# Side-chain replacements in a nanobody designed against PurS

The target is the phosphoribosylformylglycinamidine synthase subunit PurS from Pyrodictiaceae: MQIHKVELVVLYKRSARDPEGETIARELMKMGINAVKSVRVGKIFVFEVEAESREDAITIVRDLAEKVRLFNPIVHEAWVNTSCLE

The starting nanobody, numbered sequentially along its chain: QVQLQESGGGLVQPGGSLRLSCAASGSVSNRNIMGWYRQTPGNQRELVATIDTGGSTNYADSLKGRFTISRENAENTVYLQMNSLKPEDTAIYYCKYYDLRVRGGEPDYWGQGTQVTVSS

Predicted structure:
């Protein structure tokens, strides 16, 4: 058994409004920063998971995210971010 | 539903090389892990190598340096380059796909396996 870091990423779907991202993008435009065409804001949950393997740890987080409703599937998309795993 | 098509296995002499391919089709997620496991009779499948859609790789310690995994995301295809093959590398090599998106349904799928035989 080892401790694994697993990240769950939650963003608003592209079809849903993202009020915080919209506000930031608007403020950047007011400041004259026009190169930024959009901003999306979300959360990352960082889990430390005791498991026999990296794959087991990923499965645990994937299953619990759905079970305990860490996101609203109507307006959010969520996935496990493996680029930050050791 | 995801379908996996493996190819590239066969018979090779010790010290030789093979390149395995696995193409995923169907409802392929844009965030997934693909990779290879191998199995000999009477034993559990063991990790060989995995690679995610972002390019992060994981190798079994004993195979590091001899095997290289890569992928082409536009074609949902992963490749395993196996160099300096030894008789103990003889096994059935299975492709595996795992969906990293949080959604209902089966998260993983296995290929049918491809035989690699290294004979002196």
């Amino acid at each position: 058994m080892q401790i694994h870091k697993v990240e769950l990423v939650v963003l608003y779907k592209r079809s849903a409004r993202d009020p915080e991202g919209e506000t930031i993008a608007r403020e950047l435009m007011k400041m004259g920063i026009n190169a930024v065409k959009s901003v999306r804001v979300g959360k990352i949950f960082v889990f430390e998971v005791e498991a026999e393997s990296r794959e087991d740890a990923i499965t645990i987080v994937r299953d619990l995210a759905e079970k305990v409703r860490l996101f609203n599937p109507i307006v959010h998309e969520a996935w496990v971010n493996t680029s930050c795993l050791e | 539903q995801v379908q996996l098509q493996e190819s590239g296995g066969g018979l090779v002499q010790p010290g030789g090389s093979l390149r395995l391919s696995c193409a995923a089709s169907g409802s392929v997620s844009n965030r997934n892990i693909m990779g290879w496991y191998r199995q000999t009779p009477g034993n559990q499948r063991e990790l060989v190598a995995t690679i995610d859609t972002g390019g992060s790789t994981n190798y079994a310690d004993s195979l590091k340096g001899r095997f290289t995994i890569s992928r082409e995301n536009a074609e949902n295809t992963v490749y395993l380059q196996m160099n300096s093959l030894k008789p103990e590398d003889t096994a059935i090599y299975y492709c595996k796909y795992y969906d990293l998106r949080v959604r209902g349904g089966e998260p993983d799928y296995w290929g049918q396996g491809t035989q690699v035989t290294v004979s002196s």

Every structure and binding effect described here comes from computation, not experiment.

## D52H and Y98Q

The binder's Asp52, in CDR2, hydrogen-bonds to target Thr82. Its Tyr98, in CDR3, lies against the target's helical Ile58 and Arg62 and hydrogen-bonds to Thr59. Do these replacements weaken or strengthen the association?

They are predicted to weaken it. His52 merely rests against Thr82, while Gln98 keeps Ile58 and Thr59 but trades Arg62 for Glu55. Losing either the aromatic ring or the Thr82 hydrogen bond could be responsible.

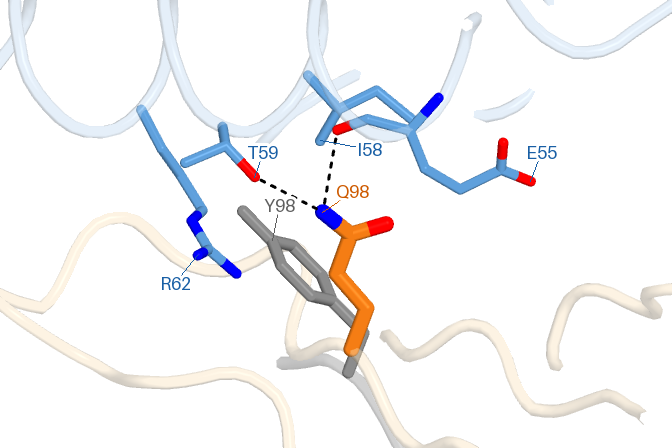
Y98Q beside target Glu55, Ile58, Thr59 and Arg62, with the old side chain gray, the new one orange and the target blue. These views use one predicted model apiece and draw its polar contacts as dashes; only those that persist from model to model count as bonds in the text.

## L100D

In CDR3, Leu100 pairs its backbone with target Val80 and leans on Thr82. How would aspartate change the interaction?

It would weaken predicted binding sharply, leaving no reliable pose. Burying a charge where leucine sat is probably costly.

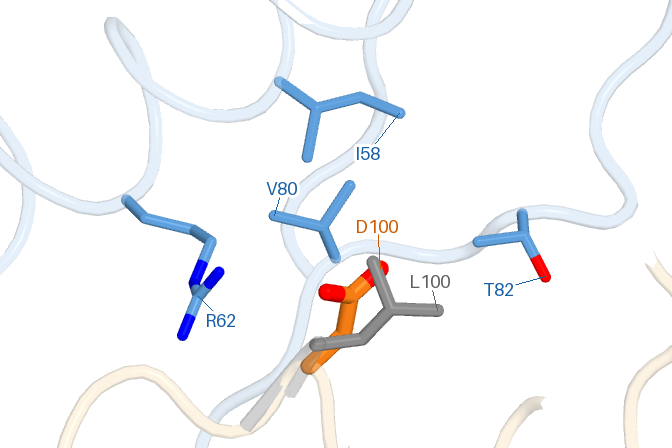
L100D with target Ile58, Arg62, Val80 and Thr82.

## S56N

Ser56 of CDR2 only grazes target Thr82 and Ser83. Is binding increased, decreased or unchanged with asparagine?

It is essentially unchanged in the model. Asn56 brushes the same residues, apparently too peripheral to matter.

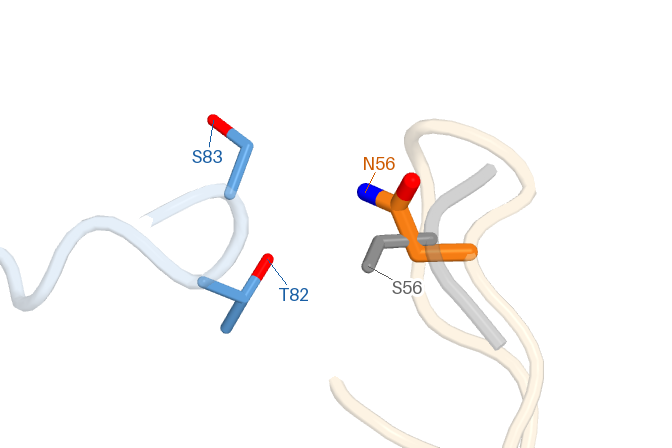
S56N near target Thr82 and Ser83.

## R31I

Arg31 of CDR1 rests on target Trp79. What does isoleucine mean for binding?

Predicted binding is unaltered. Ile31 also rests on Trp79, suggesting that this contact needs no positive charge.

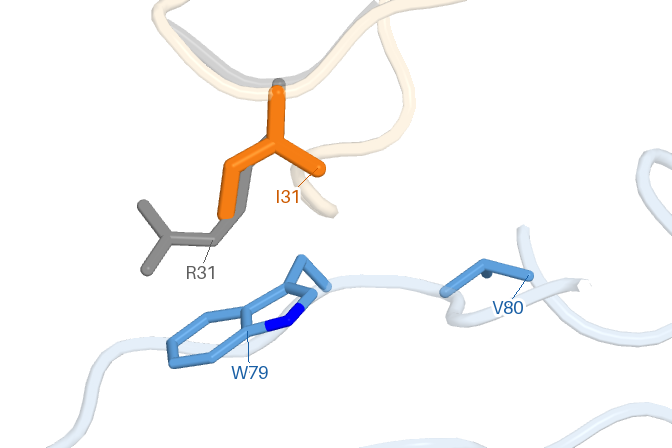
R31I with target Trp79 and Val80.

## D52F and Y98N

The binder's Asp52 bonds to target Thr82, and its Tyr98 touches Ile58, Thr59 and Arg62. Does this mutant weaken or strengthen the association?

It weakens the modelled association severely, and no dependable pose emerges. Phenylalanine cannot replace the hydrogen bond and asparagine offers the helix little hydrophobic surface, so either may contribute.

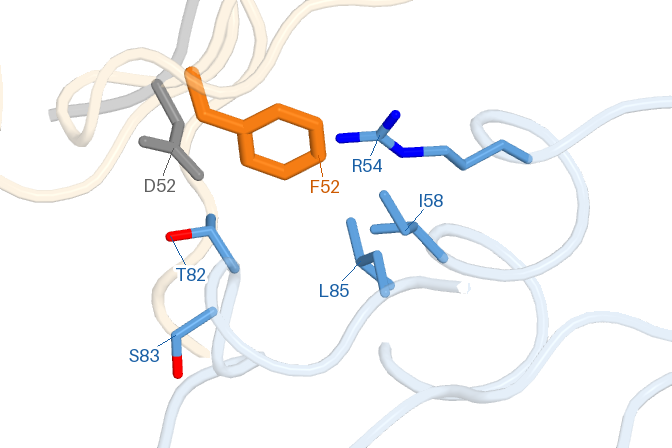
D52F among target Arg54, Ile58, Thr82, Ser83 and Leu85.

## I33V and D52N

Ile33 of CDR1 sits against target Thr82, the hydrogen-bond partner of binder Asp52. How would these conservative replacements change the interaction?

They likely wouldn't change it, according to the prediction. The shorter Val33 loses steady contact, but Asn52 preserves the hydrogen bond, which seems not to require a charge.

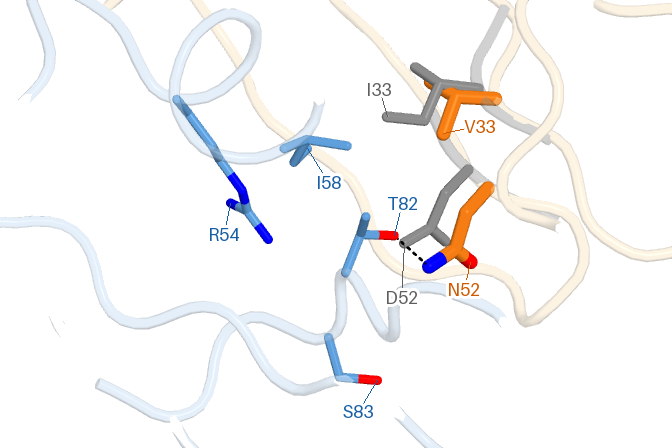
D52N and I33V with target Arg54, Ile58, Thr82 and Ser83.

## R103N and G105V

In CDR3, Arg103 hydrogen-bonds through its backbone to target Arg62, which Gly105 just brushes. Is this mutant's binding increased, decreased or unchanged?

Computed binding is about unchanged. Both new residues hydrogen-bond to Arg62, and the loop gains backbone bonds to target Glu66. Binder Arg101 loses its salt bridge to target Glu77, so gains and losses may cancel.

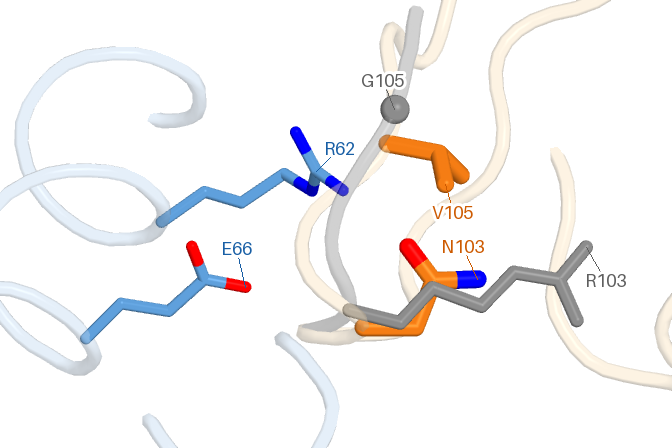
R103N and G105V beside target Arg62 and Glu66.

## T50I and G104D

Thr50 of CDR2 lightly touches target Glu55, as Gly104 of CDR3 does Glu66. What follows from replacing both?

Predicted binding is reduced. Ile50 settles against Glu55, and Asp104 forms a backbone bond to Glu66 but brings two negative charges together. That repulsion is a plausible cause, though the isoleucine may share the blame.

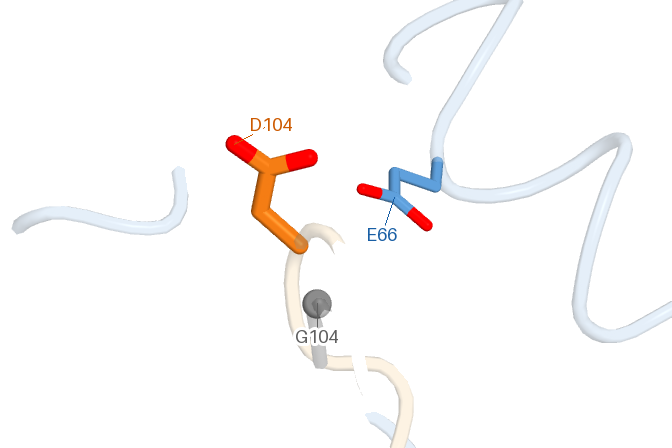
G104D next to target Glu66.

## R31Y and R101K

Binder Arg31 lies on target Trp79, while Arg101 in CDR3 makes a salt bridge with Glu77 and a backbone bond to Arg62. Does this pair weaken or strengthen the association?

It does neither in the model. Tyr31 still covers Trp79 and Lys101 retains both polar links, which probably explains the tolerance.

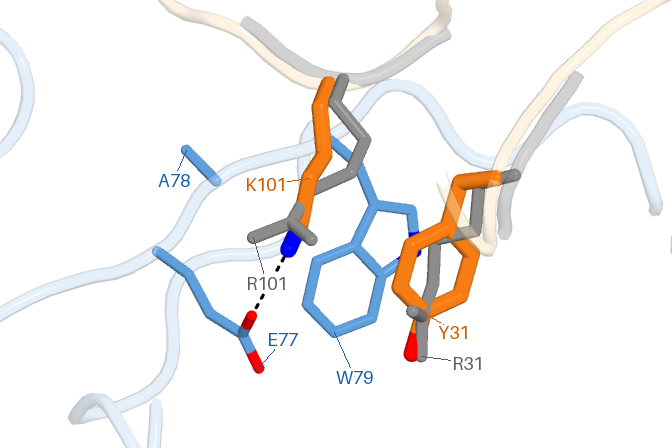
R101K and R31Y with target Glu77, Ala78 and Trp79.

## Y98F and R101W

The binder's Tyr98 offers its ring to target Ile58 and Arg62 and a hydrogen bond to Thr59. Its Arg101 links to Glu77 and Arg62. How would this mutant change the interaction?

It is expected to strengthen it, and becomes the working design. Phe98 keeps the ring contacts without the hydrogen bond, Trp101 spreads across the target strand from Glu77 to Trp79, and binder Asp108 gains a salt bridge to Arg62. Hydrophobic packing may outweigh the lost polar links, but neither replacement can claim sole credit.

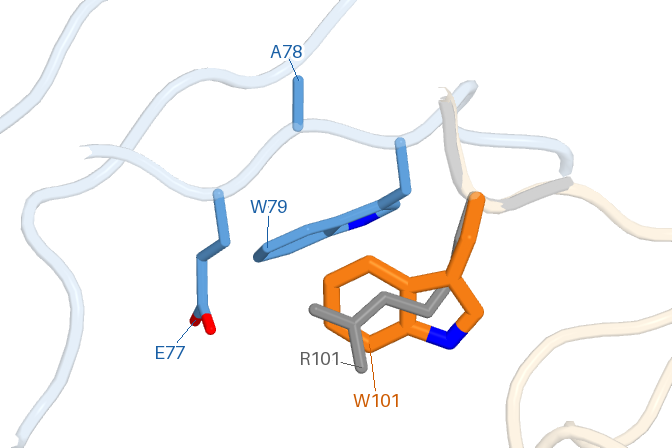
R101W with target Glu77, Ala78 and Trp79.

## N58T and D99I

Asn58 of CDR2 skims target Arg54, and Asp99 of CDR3 bonds through its backbone to Arg62. Is binding increased, decreased or unchanged relative to the working design?

The prediction is a decrease. Binder Thr58 hydrogen-bonds to target Glu55 and Ile99 keeps the backbone bond, but the binder's Asp52 loses its bond to Thr82 and Trp101 leaves Ala78. A small shift in seating may be responsible.

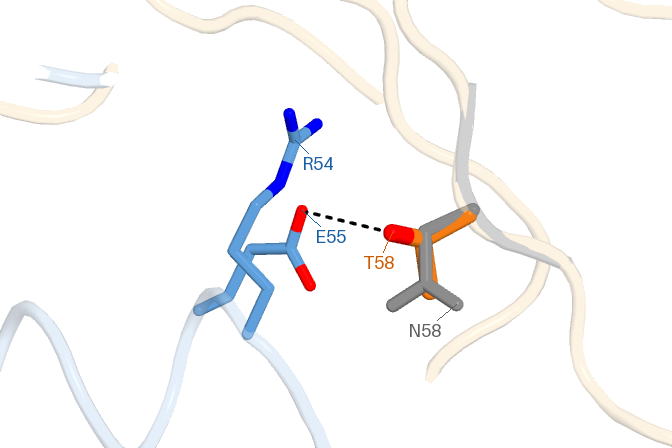
N58T near target Arg54 and Glu55, with the old binder laid onto the new pose.

## F98P and G104D

Binder Phe98 covers target Ile58 and Arg62, and Gly104 now makes a backbone bond to Glu66. What is the consequence of these replacements?

Modelled binding is greatly reduced, with no trustworthy pose. Proline removes the ring and constrains the backbone, while aspartate may again repel Glu66.

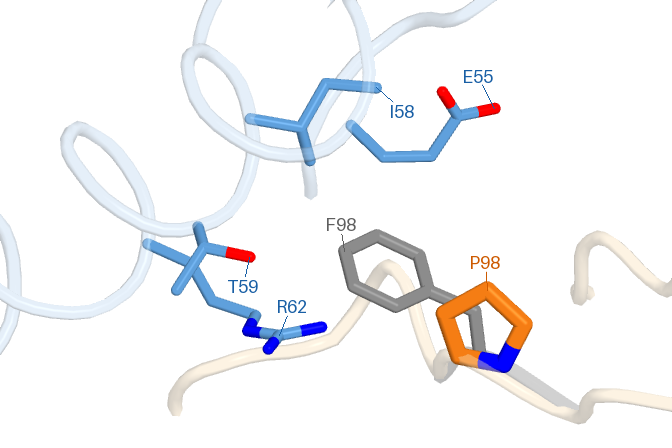
F98P laid onto the earlier design's pose, with target Glu55, Ile58, Thr59 and Arg62.

## I33N and V102F

Binder Ile33 now hardly reaches target Ile58. Val102, in CDR3, pairs its backbone with target Ala78 and nestles against that residue, Arg62, Glu66 and Phe71. Does this mutant weaken or strengthen the association?

It weakens the predicted association drastically. With no reliable pose, the contacts cannot say why. One possibility is that polar asparagine removes hydrophobic support for the binding loops.

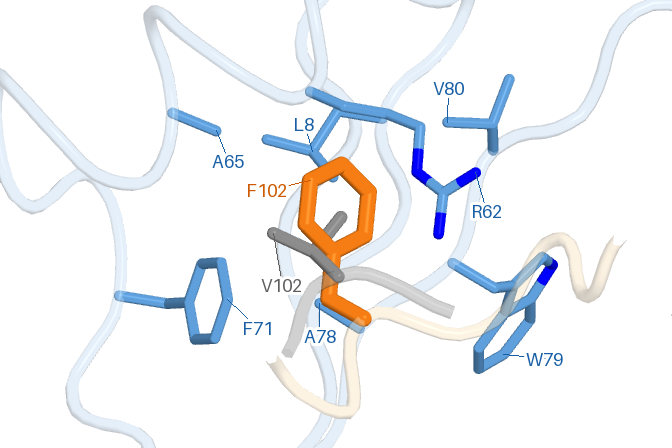
V102F among target Leu8, Arg62, Ala65, Phe71, Ala78, Trp79 and Val80.

## N58S and L100P

Binder Asn58 grazes target Arg54, while Leu100 touches Val80 and Thr82 and pairs with Val80's backbone. How would these replacements change the interaction?

They would greatly weaken it in the model, which finds no convincing pose. Proline is the likelier cause, since it lacks both leucine's reach and the backbone NH used in strand pairing.

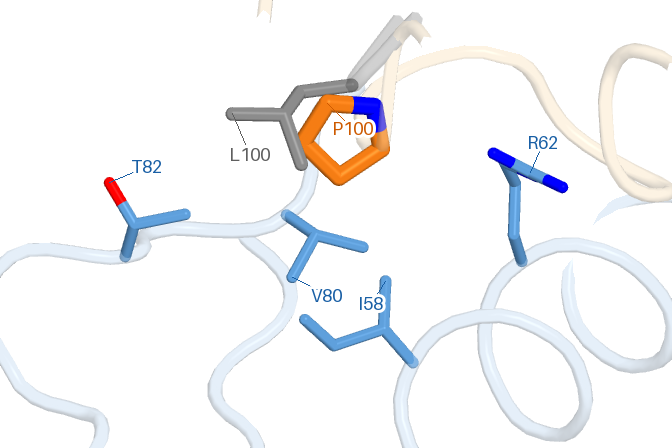
L100P laid onto the earlier design's pose, with target Ile58, Arg62, Val80 and Thr82.

## W101V

The binder's Trp101 lies across target Glu77, Ala78 and Trp79. Is binding increased, decreased or unchanged with valine?

Predicted binding is about unchanged, so tryptophan stays. Val101 gives up that packing but makes a backbone bond to target Arg62. The large ring appears dispensable, hinting that Phe98 mattered in the earlier gain.

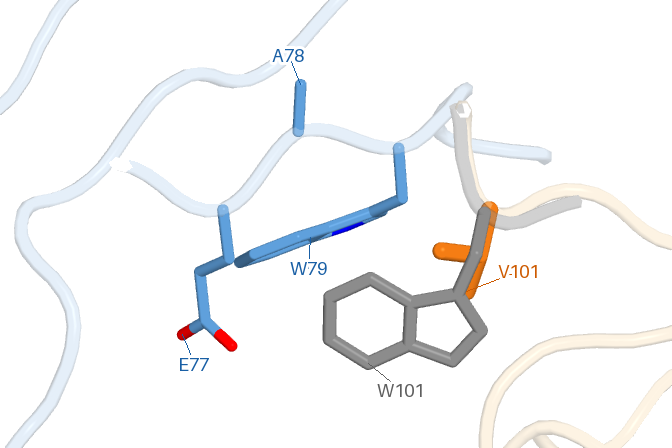
W101V with target Glu77, Ala78 and Trp79.

## V102F and D108V

Binder Val102 sits between the target's helix and strand, touching Arg62, Glu66, Phe71 and Ala78. Asp108, also in CDR3, forms a salt bridge with Arg62. What does this mutant do to binding?

It enhances predicted binding and becomes the working design. Phe102 keeps the backbone pairing with Ala78 and reaches further, adding target Leu8, Ile58, Val61, Ala65 and Val80. Val108 makes no lasting contact.

Filling this hydrophobic pocket is the likeliest explanation, although V102F is never tested alone. Its earlier poor showing now points toward I33N or that particular combination.

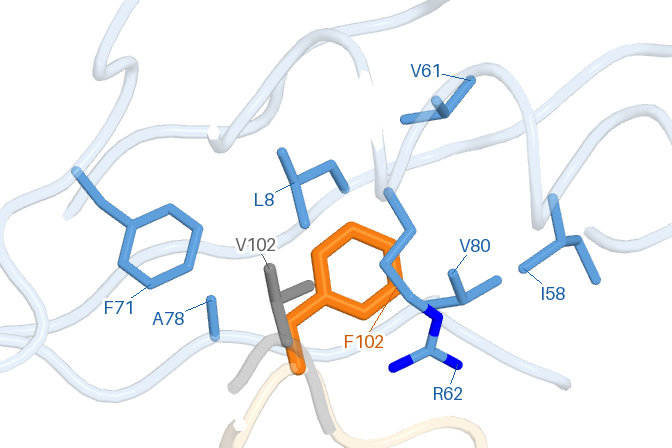
V102F among target Leu8, Ile58, Val61, Arg62, Phe71, Ala78 and Val80.

## N30D

Asn30 of CDR1 has no consistent contact with the target. Does aspartate weaken or strengthen the association?

It strengthens the computed association and joins the working design. Asp30 makes no steady contact either, and binder Leu100 loses touch with target Thr82, so the contacts leave this gain unexplained.

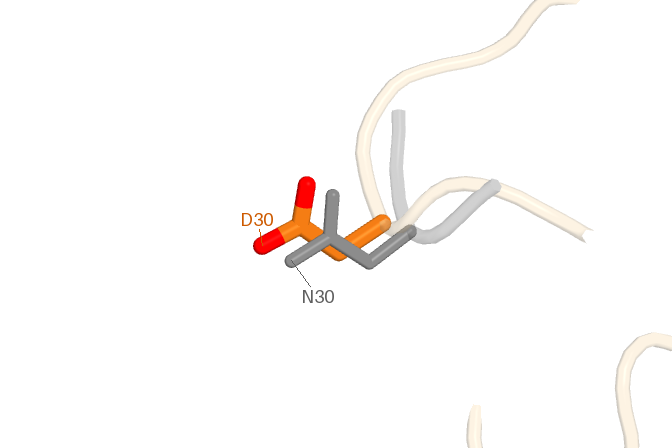
N30D, with no target residue close enough to draw.

## R31L and W101F

Binder Arg31 and Trp101 both lean on target Trp79, and Trp101 also touches Glu77 and bonds through its backbone to Arg62. How would these replacements change the interaction?

They are predicted to weaken it. Both still meet Trp79 and the backbone bond survives, but Phe101 loses Glu77. Valine also lacked that contact without penalty, so the contacts offer no clear explanation.

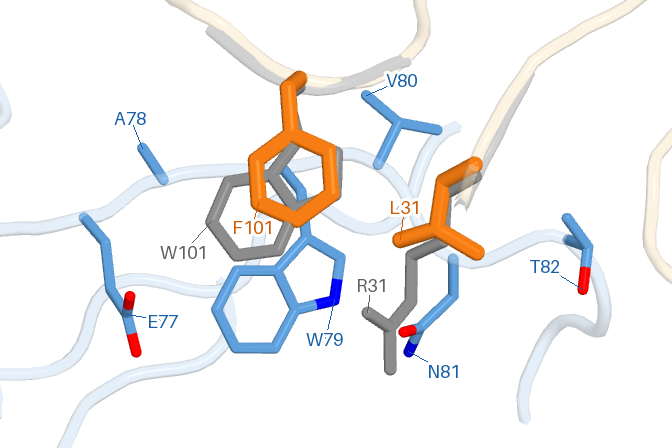
W101F and R31L along target Glu77, Ala78, Trp79, Val80, Asn81 and Thr82.

## The resulting design

The best design carries N30D, Y98F, R101W, V102F and D108V: QVQLQESGGGLVQPGGSLRLSCAASGSVSDRNIMGWYRQTPGNQRELVATIDTGGSTNYADSLKGRFTISRENAENTVYLQMNSLKPEDTAIYYCKYFDLWFRGGEPVYWGQGTQVTVSS

Its predicted binding is far better than the starting nanobody's, with moderate confidence in the modelled interface.

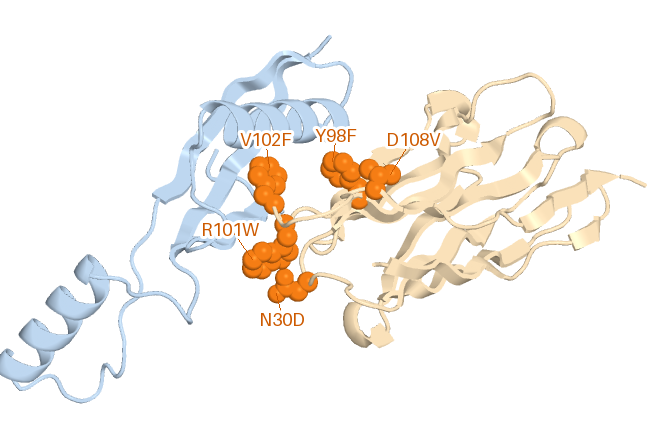
The whole final complex, with the target pale blue, the binder pale orange and side chains that differ from the start as orange spheres.

## What PurS asks of a binder

The predictions favor a CDR3 that pairs with the target's strand and fills the gap beside its helix. Binder positions 100 and 102 make backbone bonds to target Val80 and Ala78. Leucine suits 100, while phenylalanine at 102 reaches the pocket around target Leu8, Val61 and Phe71. An aromatic ring at binder position 98 covers target Ile58.

Around this core, binder Lys96 pairs with target Glu55, and the backbones of 99 and 101 engage target Arg62. On the binder, the models also favor a small polar residue at 52, a hydrophobic one at 33 and, for unclear reasons, aspartate at 30. Positions 31, 56 and 101 tolerate some variety, though Leu31 with Phe101 fares worse.

The clearest thing to avoid is aspartate at binder position 100. Proline at 98 or 100, polar replacements for the ring at 98, rings at 52, asparagine at 33 and an acid at 104 facing target Glu66 also look unfavorable, although each is seen only alongside another replacement.